# Fitting a minibinder helix to the surface of PhoU

A protein surface that mixes acidic, basic and greasy side chains poses an awkward problem: the binder has to cover the nonpolar parts without stranding charged groups away from water or a partner. That was the situation on this mostly helical site of PhoU, a phosphate transport system regulatory protein from Sphingomonas.

The target sequence, which may be a single domain of the protein, was: MTDDPLLLRLGQELDYARRMLDAMGDDLCSDPAVVMRHETALQTVDIAGQMLGHIATVIRSSRREEAVELIGMGDLKARLTRRSLG

The starting minibinder, 91 residues long, was: NELKEKIEKELSDLRRQFRGAQIRMVRFIQEVGGGDDPDDIEKYNKLKSTRDEIREKIKIAKKILDLLDDREDTSDPEYIKEIEELLKLLA

Here is the predicted structure of the unmutated complex.
């Protein structure tokens, strides 16, 4: 884990945002009518929350390139390891 | 605390898994509708069982987090044993 206080605090804020998305997703998903009408939006909430959690882990790491290799989300991992501006 | 952070991450993953299972159940009901076809009933029950298993793991993770927030008894052997038993059920 890094010893940079700002990077640690940024990671905490990203985790806080992830928890807010989890709470919103739970509330919306408890209503079958919302699920029927807004399935794609619910999936987007889940994807965004998962990305925030992975980025928070990377930012807090003392070895960020190694932390990126441990990401299970293939698309996110690929974007974080790409060298060219896309 | 390292264990608390690991359990909070696992809880977030379980909550996402639960929402996915809920979406799959709603989608299945929309595609098949109601009825008494035994094959459809069995498929629905498998989806429900998967969702309910995730719900039980969420309850376990929340209980571990509650125990970890009670720091006054952290050296108590029964406290440690209860956390270890819950970790086994969560795995």

All structures and all gains or losses in binding were computed, and none was checked by experiment. Each mutant carried two substitutions in the binder and was compared with the running best, so neither substitution could be judged alone.

## The contact helix and its nonpolar neighbors

The first mutant combined V26L and R27E, and predicted binding was much weaker. Both positions lay in the binder's first helix, which supplied the interface. Its V26 had rested against target V35 and M36, while its R27 formed a salt bridge with target E39. The model could not place the mutant reliably, but glutamate would have turned that attraction into repulsion, a plausible source of trouble.

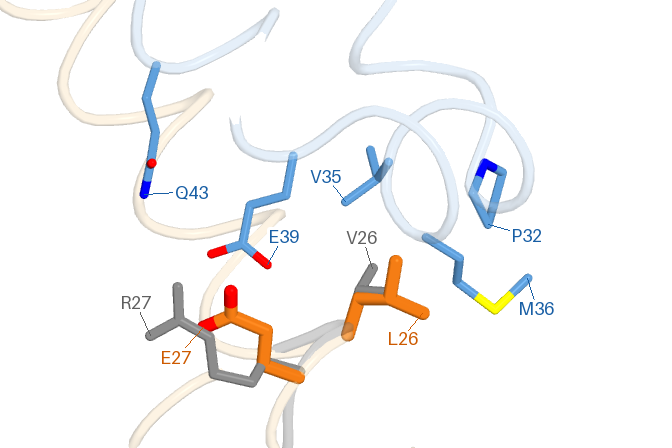
V26L and R27E laid onto the earlier pose near target V35, M36 and E39, with old side chains gray, new ones orange and target residues blue. Only one of the repeated predictions is pictured each time, with dashes for its possible hydrogen bonds; the text goes by what most predictions agree on, which may be fewer bonds.

R15M with I23Y was predicted to be very damaging. Binder R15 had lain against target D22 and paired with target D26, and binder I23 had touched target V35 and E39. No trustworthy complex emerged. Methionine could not supply the charge, and tyrosine may have been too bulky for the isoleucine's place.

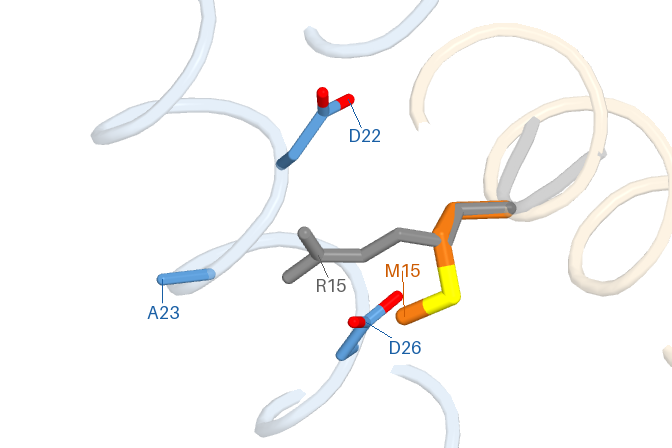
R15M laid onto the earlier pose beside target D22, A23 and D26.

The mutant carrying R19L and Q30M was far less likely to bind, by the model, and had no dependable pose. Binder R19 had formed salt bridges with target D22, D26 and D46, donated a hydrogen bond to the backbone of that D22, and leaned on target G25 and C29. Leucine offered none of the polar chemistry, which seemed a bigger loss than exchanging binder Q30 beside target M36.

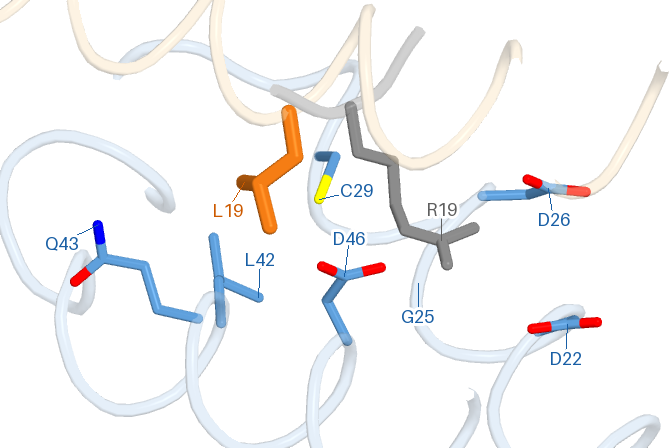
R19L among target D22, D26, C29 and D46.

With E5L and V26Y, predicted binding was stronger. Binder E5 had only grazed target M1, whereas L5 settled against target R60, whose side chain has a nonpolar stretch that can suit leucine. Binder Y26 kept valine's contact with target V35 and traded target M36 for P32. Aromatic rings often sit well against proline, so either substitution could have helped. This mutant became the running best.

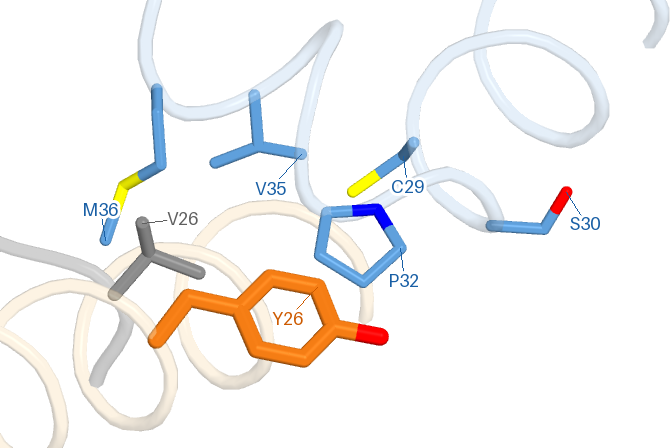
V26Y beside target P32, V35 and M36.

## The middle of the helix and the acidic residues

Together, R15P and I23S were predicted to be severely harmful, and the binder moved to a different pose. Binder P15 now met target C29, with the salt bridge to target D26 gone. Binder S23 only brushed target Q50, where isoleucine had covered target V35 and E39. Proline lacks the backbone NH that a helix needs, so it may have distorted the helix as well as removing a charge.

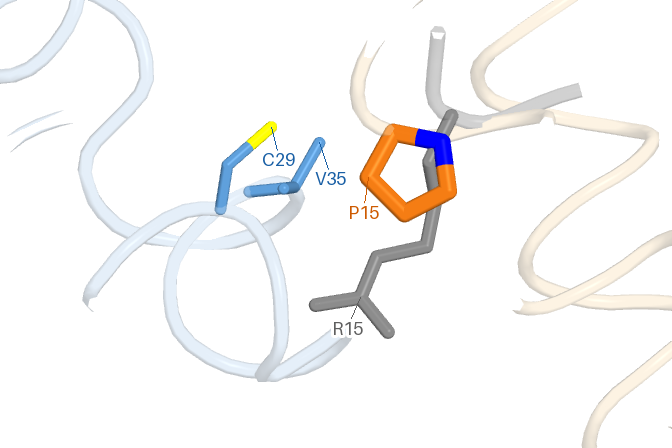
R15P near target C29 and V35, with the old binder laid onto the new pose.

Predicted binding was also much weaker for L5D with R19Q, and the binder's placement became uncertain. Aspartate gave up leucine's nonpolar contact with target R60, although it might in principle have paired with that arginine. Glutamine at binder position 19 could still donate hydrogen bonds, but had no charge to offset target D22, D26 and D46.

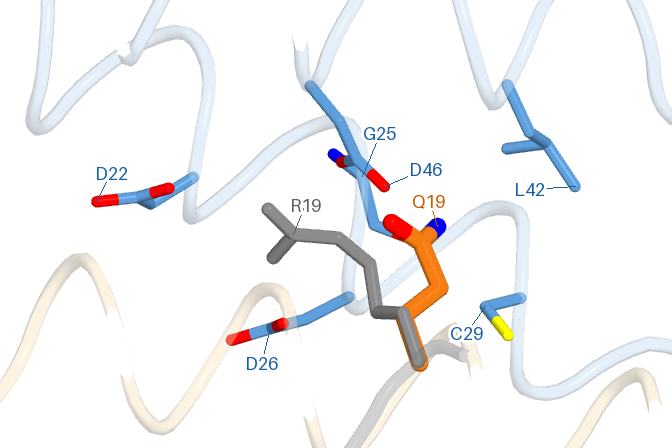
R19Q laid onto the earlier pose among target D22, D26 and D46.

R27K plus Q30M was predicted to be advantageous. Binder K27 preserved the salt bridge to target E39 and added contact with target M36. Binder M30 touched that same methionine, as glutamine had, but with a less polar side chain. Better nonpolar cover for target M36 was a reasonable explanation, and the result suggested that R19L had been the problem when Q30M appeared earlier. Both substitutions joined the running best.

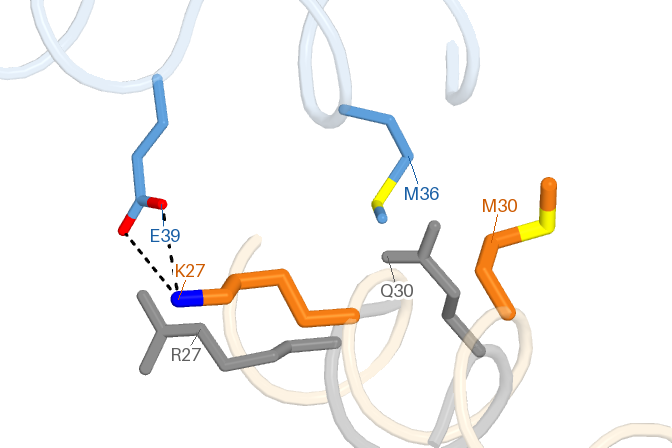
R27K and Q30M next to target M36 and E39.

The model made the R19K and M30Q mutant far less likely to bind and found no convincing arrangement for it. Binder position 30 had merely returned to the glutamine that earlier designs accommodated beside target M36, so suspicion fell on the lysine. It kept the positive charge, but its compact ammonium group probably could not span target D22, D26 and D46 as arginine's broad guanidinium had.

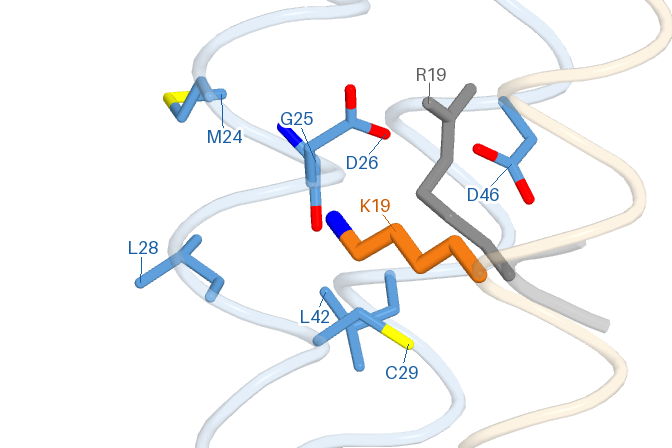
R19K laid onto the earlier pose near target D26, C29 and D46.

R15F and Y26T came out as strongly damaging in the prediction, with no well-defined complex. Phenylalanine could not replace binder R15's salt bridge to target D26. Threonine was much smaller than the tyrosine that had covered target P32 and V35, so the mutant may have lost its hold in both places.

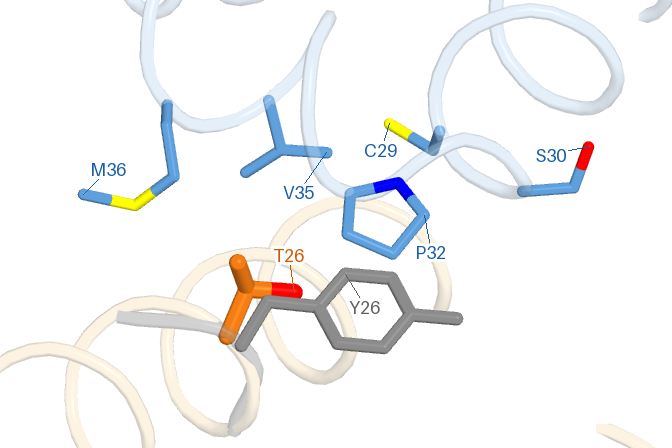
Y26T beside target P32, V35 and M36.

## The stretch of helix around target R18

For E8L with R19M, predicted binding was far weaker and the pose changed. Binder E8 had been only marginally in contact with target R18, while L8 lay against target R18, G53 and H54. Binder M19 left the aspartates for target C29, V35 and L42. These new contacts apparently did not make up for the lost salt bridges, a reminder that a side chain can find agreeable neighbors in a poorer complex.

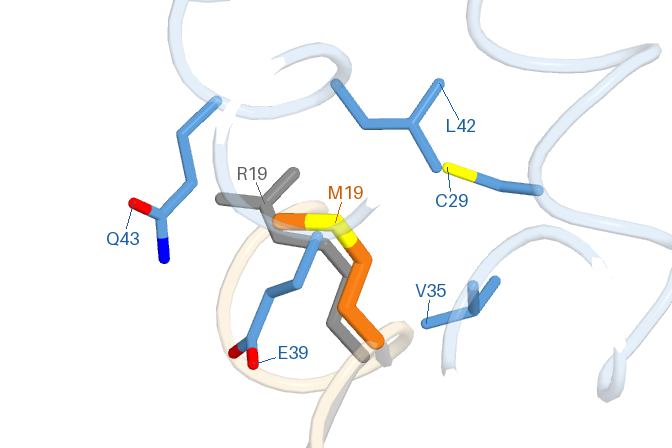
R19M near target C29, V35 and L42, with the old binder laid onto the new pose.

Pairing S12A with Y26T was predicted to be highly harmful, and left the binding mode unresolved. Binder S12 had sat against target R18 and hydrogen-bonded to target R18 and D22, using a hydroxyl that alanine lacks. Threonine again removed the ring from target P32 and V35. Having now appeared in two poorly rated mutants, Y26T could have been responsible without any harm from the alanine.

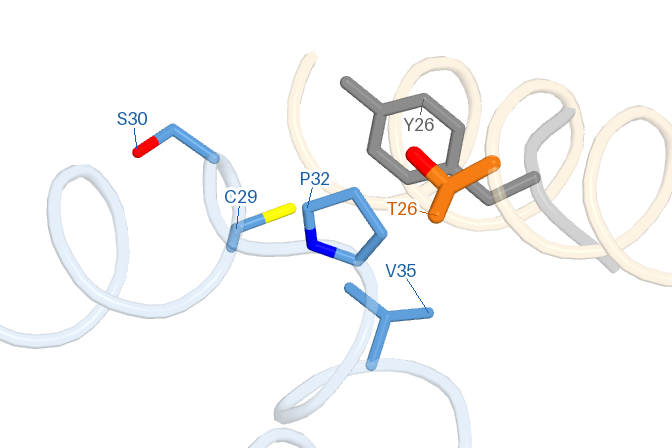
Y26T next to target C29, P32 and V35.

S12N with M30I made the design much less likely to bind, according to the model, which gave no reliable docked structure. Asparagine could form hydrogen bonds, but perhaps not with serine's geometry beside target R18 and D22. Isoleucine remained nonpolar, though its branched shape may have reached target M36 less easily than flexible methionine did.

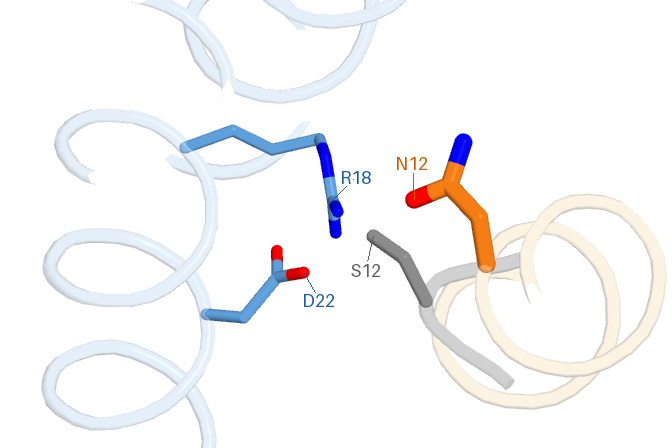
S12N beside target R18 and D22.

Much weaker binding was predicted for S12E with Q22S, again without a credible pose. Glutamate might have attracted target R18, but it also brought a longer, negative side chain toward target D22, the serine's other partner. Shortening binder Q22 probably sacrificed its contact with target C29.

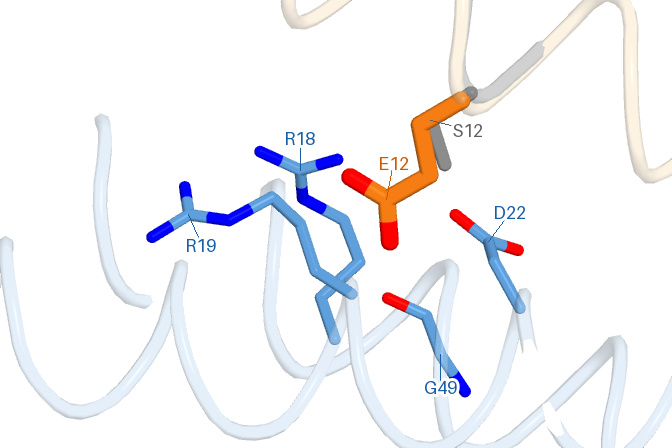
S12E laid onto the earlier pose near target R18, R19 and D22.

The combination of K9N and A91P was predicted to be helpful. Binder K9 had only skimmed target H54 and T57, whereas N9 hydrogen-bonded to target R18. Binder position 91, at the chain's end, had no consistent target contact before or after. Replacing a positive side chain with a neutral partner for that arginine made chemical sense. However, binder S12 lost its own hydrogen bond to target R18, and binder E8 came close to the like-charged target D15, so the contacts did not fully explain the gain. This mutant became the running best.

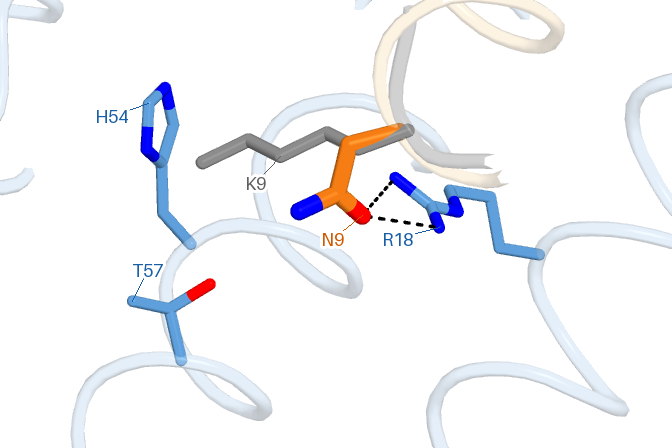
K9N with target R18, H54 and T57.

## The aspartate cluster and its flanks

R15Y with Y26H was predicted to be very damaging, and the model could not settle on a complex. Tyrosine at binder position 15 removed the positive partner of target D26. Histidine kept a ring at binder position 26, but a smaller, more polar one that may have suited target P32 and V35 less well.

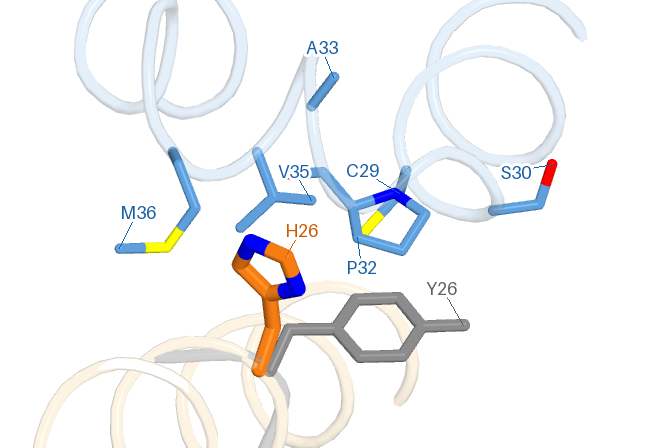
Y26H laid onto the earlier pose near target P32, V35 and M36.

L5F and R19A left predicted binding far weaker, with no position for the binder that could be trusted. Phenylalanine put a larger group where leucine had met target R60, to unknown effect. Alanine removed nearly all of the side chain that had bridged target D22, D26 and D46 and lain along target G25 and C29, making it the likelier cause.

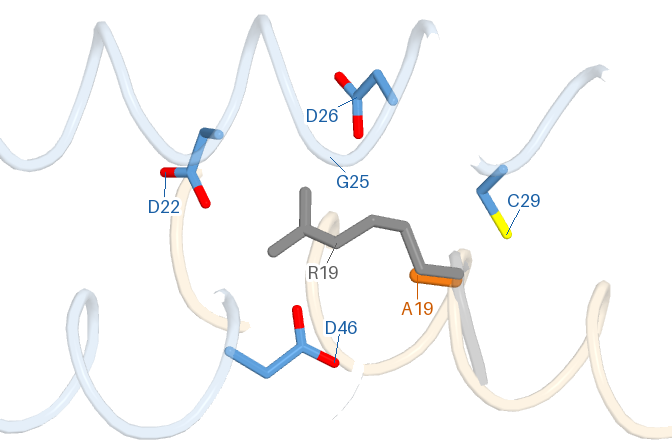
R19A laid onto the earlier pose among target D22, D26 and D46.

## The whole interface

The best design overall carried E5L, K9N, V26Y, R27K, Q30M and A91P. Its predicted binding was much stronger than that of the starting design, and its interface was modelled with confidence.

Its sequence was: NELKLKIENELSDLRRQFRGAQIRMYKFIMEVGGGDDPDDIEKYNKLKSTRDEIREKIKIAKKILDLLDDREDTSDPEYIKEIEELLKLLP

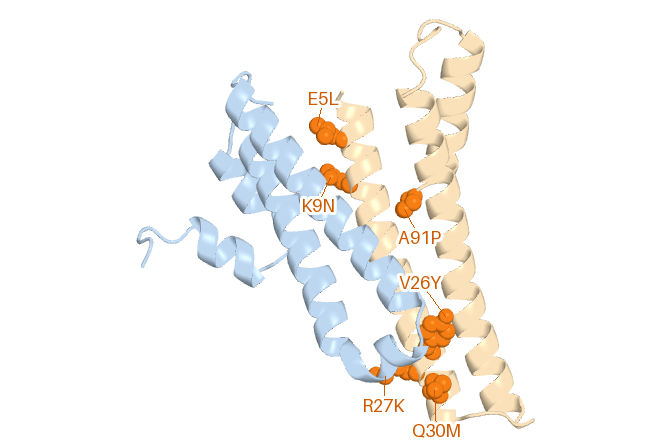
The final complex, with the target pale blue, the binder pale orange and side chains that differ from the start shown as orange spheres.

The predictions favored a helix with arginines facing the target's aspartates: binder R19 for target D22, D26 and D46, and binder R15 for target D26. Every mutant that replaced either was predicted to be far worse, even with lysine at binder position 19, although each also carried another substitution. Nearby, the best design kept binder R16 against target D46 and Q50, and binder Q22 against target C29.

Toward one end, the predictions favored nonpolar cover: binder I23 against target C29, V35 and L42, Y26 against target P32 and V35, and M30 against target M36. A positive residue at binder position 27 paired with target E39. Toward the other end, they favored small polar side chains, with binder S12 hydrogen-bonding to target D22 and binder N9 to target R18, followed by binder L5 against target R60.

On this paired evidence, the predictions argued against removing the central arginines, placing acids opposite target D22 or E39, putting proline inside the contact helix, or shrinking binder Y26 and replacing binder S12 once that arrangement was in place.